# Shaping a helical minibinder against HPr

An arginine, long and positively charged, stands out among the alanines and leucines of the surface we are looking at. It belongs to our target, the phosphocarrier protein HPr from Cutibacterium modestum.

Target sequence: MIRSLVSVGLQASIHARVAAQVVLIASRFRSSAYVRSSGGTASLTQLADLLALDIDANDTIEILVDGSDEVMALEALTSFLENATPTKGHPYHEGHDH

Starting binder, 92 residues: MSIEEIEEIYEELVEILEENDIEGPDELLEEAADLPEDDDSIEERVARLIIILAAANDSIEDEEVKEQIDRIMERLARILLRLIARRARRRR

Modelled complex:
Amino acid sequence: MIRSLVSVGLQASIHARVAAQVVLIASRFRSSAYVRSSGGTASLTQLADLLALDIDANDTIEILVDGSDEVMALEALTSFLENATPTKGHPYHEGHDH
Amino acid sequence: MSIEEIEEIYEELVEILEENDIEGPDELLEEAADLPEDDDSIEERVARLIIILAAANDSIEDEEVKEQIDRIMERLARILLRLIARRARRRR
Repeated sequence: MIRSLVSVGLQASIHARVAAQVVLIASRFRSSAYVRSSGGTASLTQLADLLALDIDANDTIEILVDGSDEVMALEALTSFLENATPTKGHPYHEGHDH
Repeated sequence: MSIEEIEEIYEELVEILEENDIEGPDELLEEAADLPEDDDSIEERVARLIIILAAANDSIEDEEVKEQIDRIMERLARILLRLIARRARRRR
């Protein structure tokens, strides 16, 4: 099992589209995947549970993945979440390419 | 009620897909014709519909159409959260 912390750059919360896309991405892998937030834990096979967490913008969430393809699954999920909803205005006010 | 709200959303979705010549999932039309009356089955149908729409939205190029579909997904998500709250009261 591996895990990664992800800072959510959503404007308000995880949108229905974003939540559904996360579920779709996780479904491509054999690993079990979960998200943990201040609101609790949800399996990424259960859209309803993910939406019920009510993850807000700028929340830090933890993605947990366990399975034979866990590294690739975690990379796909974190990459999507970090790019899905760029924060408004200055997500990179410290610079563009570092 | 929730069923009427879902039926209204189905009609709106079908209209959007037809007006834009988008091959919507055939399952949408079939599900609209026979909605279950059990809350748990409705919850599953709504969740599946949101996922199907997200997958379809990925292949749509027209930004205005994508936004319309996003709004439908948000309306369905609110219904789903309402159903989850009712289920928690009944069982857990």

All the structures and outcomes here come from calculation, not from measurement.

That arginine is HPr Arg17, and it begins in a salt bridge with binder Asp70. The binder's third helix meets HPr Ala20, Leu24 and Leu47, while its fourth reaches Ala16, Arg17, Ala48, Leu51 and Ala52. Mutations always refer to the binder, and each variant is compared with the working design, the best one so far.

## 1. A47T/I51L

With A47T/I51L, both in helix 3, predicted affinity rises. Binder Ala47 only grazes HPr Leu47, whereas threonine rests against it. At position 51, leucine keeps HPr Ala20 and Leu24 and trades Leu47 for Val23. The pair seems to cover this nonpolar patch more fully, though we cannot divide the credit. Both enter the working design.

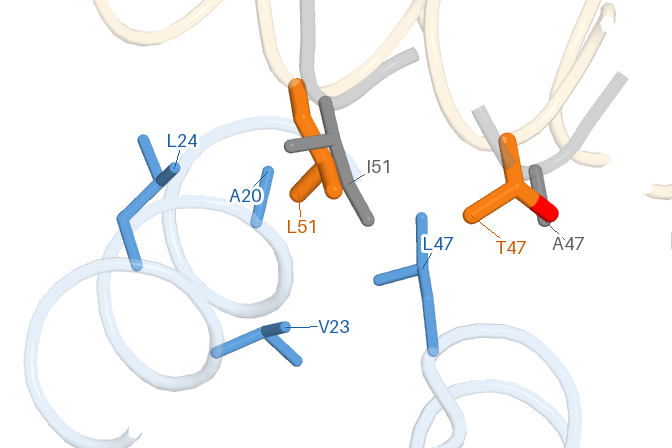
I51L and A47T beside HPr Ala20, Val23, Leu24 and Leu47, with old side chains gray, new ones orange and target residues blue. Dashes in these pictures mark polar contacts in a single prediction; a bond that most other predictions lack is treated as absent in the text.

## 2. D70T/E74K

D70T/E74K, in helix 4, is strongly disfavored by the calculation, which can no longer place the binder reliably. Threonine lacks the charge for Asp70's salt bridge to HPr Arg17, and lysine cannot accept a backbone hydrogen bond from HPr Ala16 as Glu74 does. Either loss could matter, so we keep both acids.

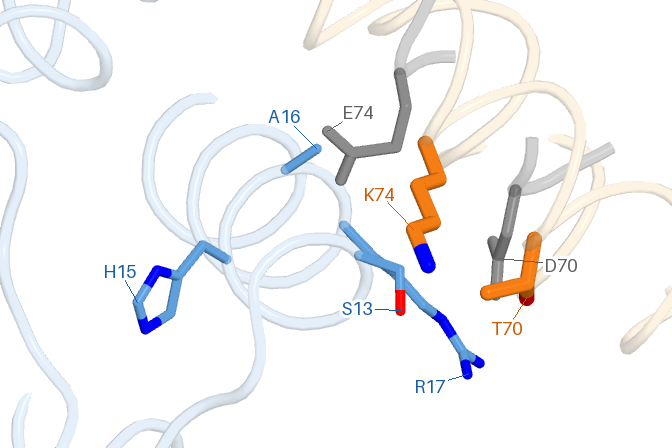
E74K and D70T near HPr Ser13, His15, Ala16 and Arg17.

## 3. L51V/E74K

For L51V/E74K, predicted affinity falls sharply, again without a trustworthy pose. Valine has less reach than leucine toward HPr Ala20, Val23 and Leu24. The recurring lysine, a positive charge close to HPr Arg17, is a natural suspect, but it is never tested alone.

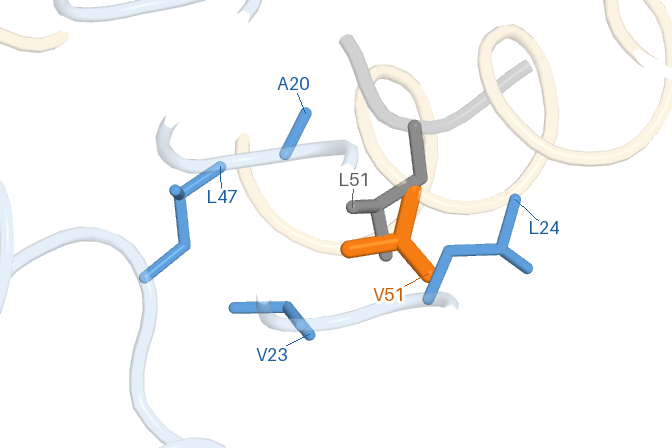
L51V with HPr Ala20, Val23, Leu24 and Leu47.

## 4. N57W/M73I

The modelled interface improves with N57W/M73I. Tryptophan in helix 3 keeps asparagine's contact with HPr Arg17 and offers a broad aromatic face, a good partner for arginine. In helix 4, isoleucine touches HPr Ala16 as well as the Arg17 that methionine reached. Binder Ala54 also settles against HPr Ala20, and Asp70 lies closer along Arg17. The arginine appears better enclosed, and we carry both mutations forward.

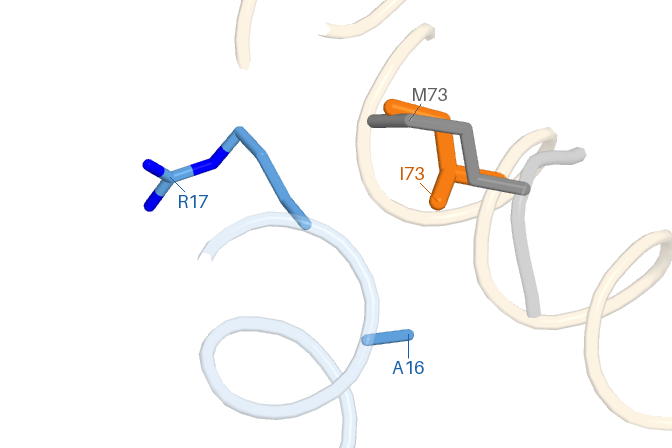
M73I next to HPr Ala16 and Arg17.

## 5. D39T/E44T

D39T/E44T is expected to hurt. Neither helix 3 position holds a lasting contact with HPr, before or after, so the contacts do not explain this result.

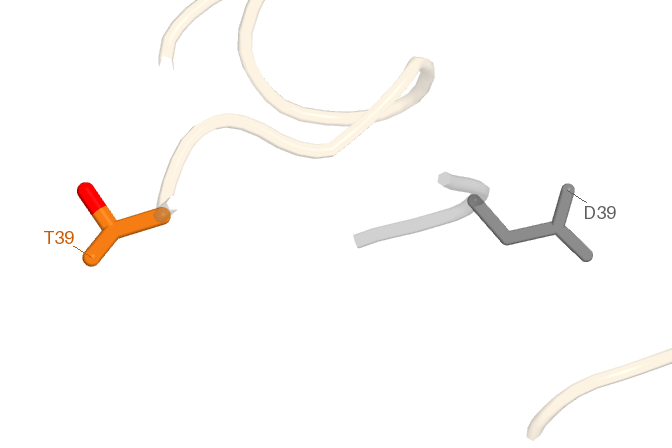
D39T, with the old binder laid onto the new pose and no target residue near enough to draw.

## 6. I50R/E74L

Under I50R/E74L the modelled interface deteriorates badly, and the pose becomes uncertain. Arginine puts a charge where binder Ile50 lies against the nonpolar HPr Leu47. Leucine removes the carboxylate of Glu74, which in the current model touches HPr Ser13. Both are plausible causes.

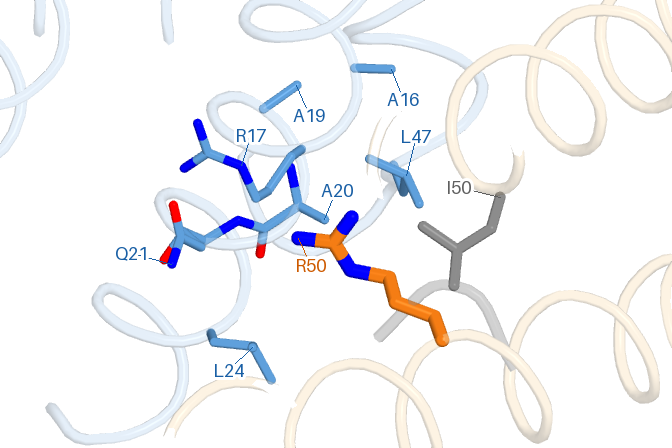
I50R, with the variant laid onto the earlier design's pose, among HPr residues including Ala20, Leu24 and Leu47.

## 7. L81W/R87Q

Predicted affinity falls with L81W/R87Q, toward the end of helix 4. Binder Leu81 sits against HPr Leu51 and Ala52, but tryptophan holds neither, perhaps because it is too bulky. Glutamine gives up Arg87's salt bridge to HPr Asp49, so nonpolar and charged contacts go together.

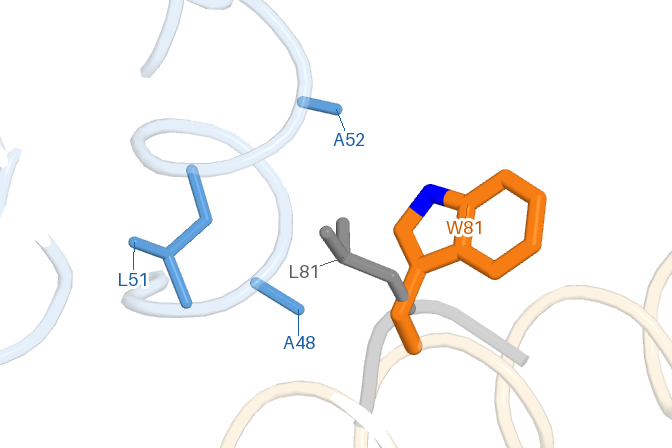
L81W near HPr Ala48, Leu51 and Ala52.

## 8. W57E/D58S

The calculation disfavors W57E/D58S. Glutamate does form a salt bridge with HPr Arg17, but the tryptophan's face is gone, and serine drops Asp58's faint touch on HPr Gln21. Binder Ala54 and Asp70 also lose their close packing with HPr Ala20 and Arg17, respectively. Covering the arginine may be worth more than giving it another acid.

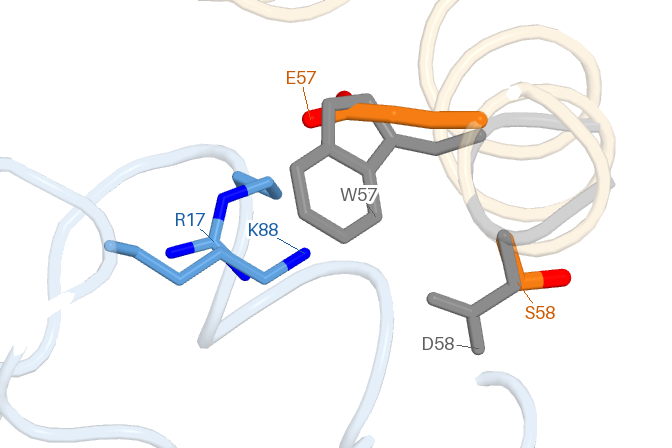
W57E and D58S near HPr Arg17 and Lys88, with the old binder laid onto the new pose.

## 9. L80F/L81I

With L80F/L81I, the modelled interface deteriorates. Phenylalanine keeps Leu80's contacts with HPr Leu47 and Ala48 and adds Leu51. However, isoleucine at 81 lets go of HPr Leu51 and Ala52, and binder Thr47 loses HPr Leu47. Both replacements are hydrophobic, which suggests that shape matters here too.

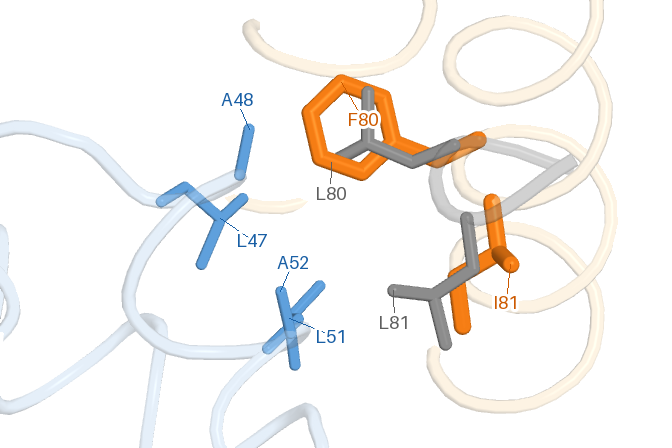
L80F and L81I facing HPr Leu47, Ala48, Leu51 and Ala52.

## 10. L51N/A54V

L51N/A54V is expected to hurt a great deal. Polar asparagine leaves HPr Ala20 and Val23 and only brushes Leu24, while binder Thr47 comes away from HPr Leu47. Valine at 54 extends beyond HPr Ala20 to Arg17, Gln21 and Leu24, yet that apparently cannot replace the leucine's hydrophobic cover.

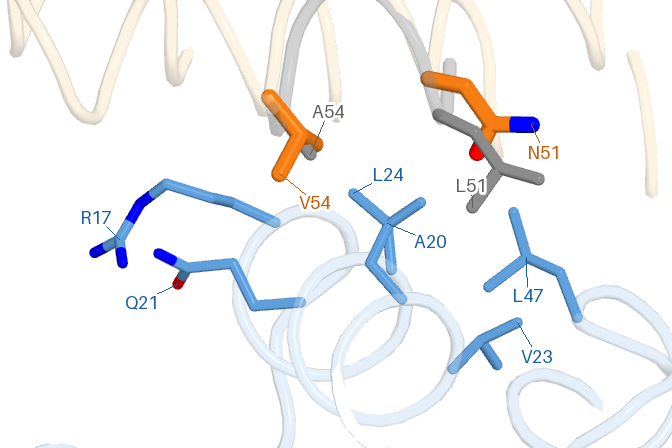
A54V and L51N among HPr Arg17, Ala20, Gln21, Val23, Leu24 and Leu47.

## 11. A54V/D70L

A54V/D70L lowers predicted affinity. Valine again reaches further than alanine, adding HPr Gln21 and Leu24. Leucine at 70 still touches HPr Arg17 but cannot form the salt bridge. Binder Ile73 also loses that arginine, and Leu81 loses HPr Ala52. The milder drop with this valine hints that the asparagine was costly in the previous variant.

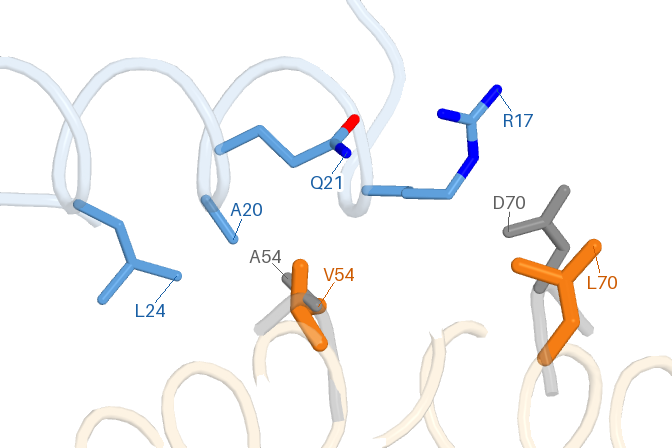
A54V and D70L with HPr Arg17, Ala20, Gln21 and Leu24.

## 12. L51R/I84V

L51R/I84V is disfavored by the calculation. Of the HPr residues under binder Leu51, arginine keeps Leu24 and gives up Ala20 and Val23. Valine at 84 preserves isoleucine's contact with HPr Ala48, so the charge on the nonpolar patch is the likelier culprit.

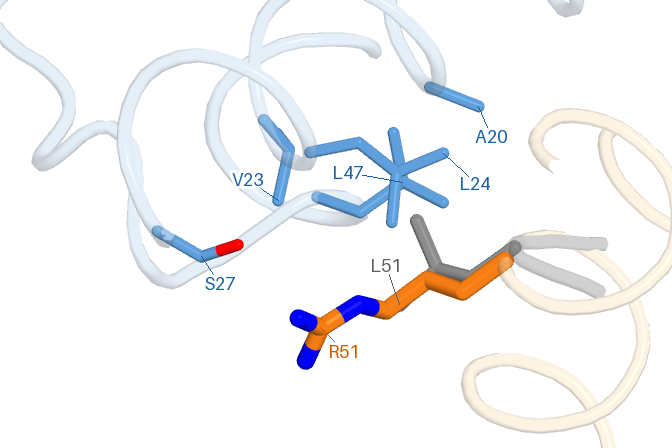
L51R near HPr Ala20, Val23, Leu24, Ser27 and Leu47.

## 13. E43R/L80F

For E43R/L80F, predicted affinity falls. Arginine loses Glu43's glancing contact with HPr Ala48. This time phenylalanine reaches HPr Leu51 at the expense of Leu47, and binder Leu81 slips off HPr Ala52. In both of its appearances, the ring may be unsettling its neighbors.

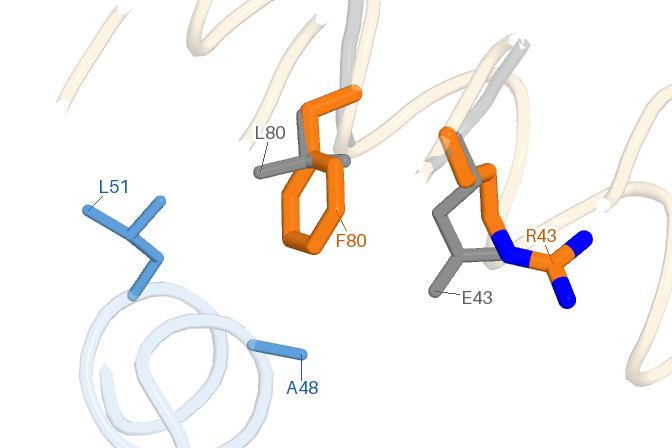
L80F and E43R near HPr Ala48 and Leu51, with the old binder laid onto the new pose.

## 14. A54M/L80V

A54M/L80V makes the modelled interface deteriorate. Methionine spreads from HPr Ala20 to Arg17, Gln21 and Leu24, while binder Asp70 and Ile73 lose their packing against Arg17, possibly through crowding. The shorter valine at 80 holds HPr Ala48 but misses Leu47. Binder Glu43 moves onto HPr Ala48, without making up the difference.

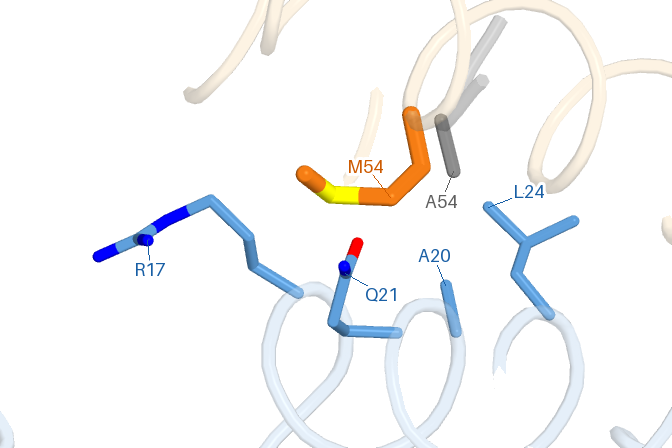
A54M against HPr Arg17, Ala20, Gln21 and Leu24.

## 15. M1S/I84V

Predicted affinity rises with M1S/I84V. The binder's first residue stays clear of HPr in either form, and valine touches HPr Ala48 just as isoleucine does, so the contacts leave the gain unexplained. Valine at 84 is evidently tolerated, which strengthens our suspicion of the arginine in variant 12. Both mutations join the working design.

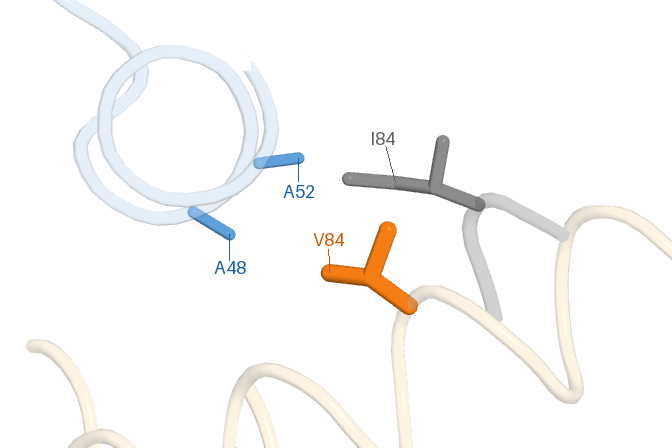
I84V beside HPr Ala48 and Ala52.

## 16. E43K/D58P

E43K/D58P leaves predicted affinity about where it is. Lysine drops the light contact with HPr Ala48, and proline skims HPr Gln21 as aspartate does. The backbone of binder Ala54 gains a hydrogen bond to Gln21, but Val84 loses HPr Ala48 and Arg87 loses its salt bridge to HPr Asp49. These shifts may cancel, and the working design stands.

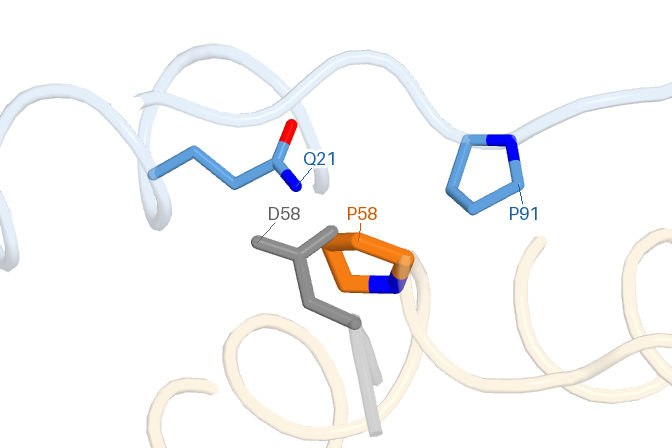
D58P near HPr Gln21 and Pro91.

## 17. E67D/D70W

E67D/D70W is expected to hurt. Position 67 has no persistent contact with either acid. Tryptophan at 70 leans on HPr Arg17 without the salt bridge, and binder Glu74 loses its hydrogen bond to the HPr Ala16 backbone. Compare position 57: the side chain that seems to suit this arginine depends on where it approaches from.

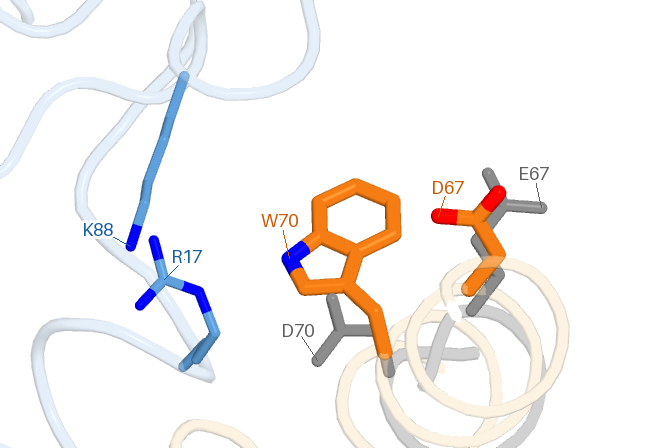
D70W and E67D near HPr Arg17 and Lys88.

## What HPr asks of a binder

The best design overall is variant 15, carrying M1S/A47T/I51L/N57W/M73I/I84V. Its predicted affinity is far above that of the start, and its interface is modelled with confidence.

Final sequence: SSIEEIEEIYEELVEILEENDIEGPDELLEEAADLPEDDDSIEERVTRLILILAAAWDSIEDEEVKEQIDRIIERLARILLRLVARRARRRR

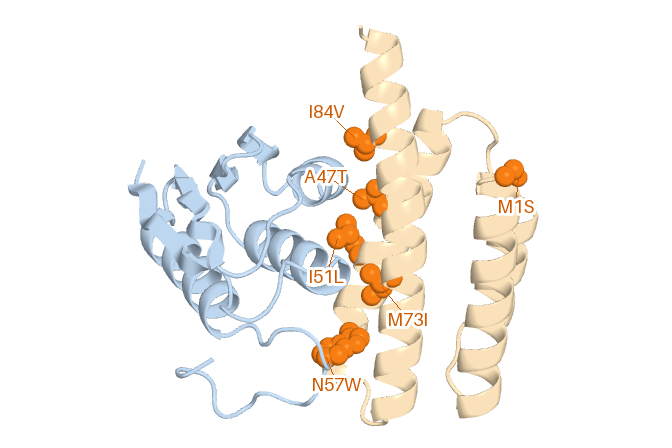
The whole final complex, with HPr pale blue, the binder pale orange and side chains that differ from the start as orange spheres.

Since the mutations come in pairs, our preferences for single positions are inferences. Around HPr Arg17, the predictions favor an aromatic face at binder position 57, a branched hydrophobic side chain at 73 and an acid at 70. Next to them, Glu74 accepts a hydrogen bond from the HPr Ala16 backbone.

Over HPr Ala20, Val23, Leu24 and Leu47, they favor binder Thr47, Ile50 and Leu51, with a small alanine at 54. Along HPr Leu47, Ala48, Leu51 and Ala52, they favor binder leucines at 80 and 81 and a compact valine at 84, while Arg87 pairs with HPr Asp49.

The calculations argue against removing the binder's acids at 70 and 74, putting charged or polar side chains at 50 and 51, enlarging 54, or resizing and reshaping the leucines at 80 and 81. On this surface, they prefer side chains that fit alongside their neighbors to those that simply touch more of HPr.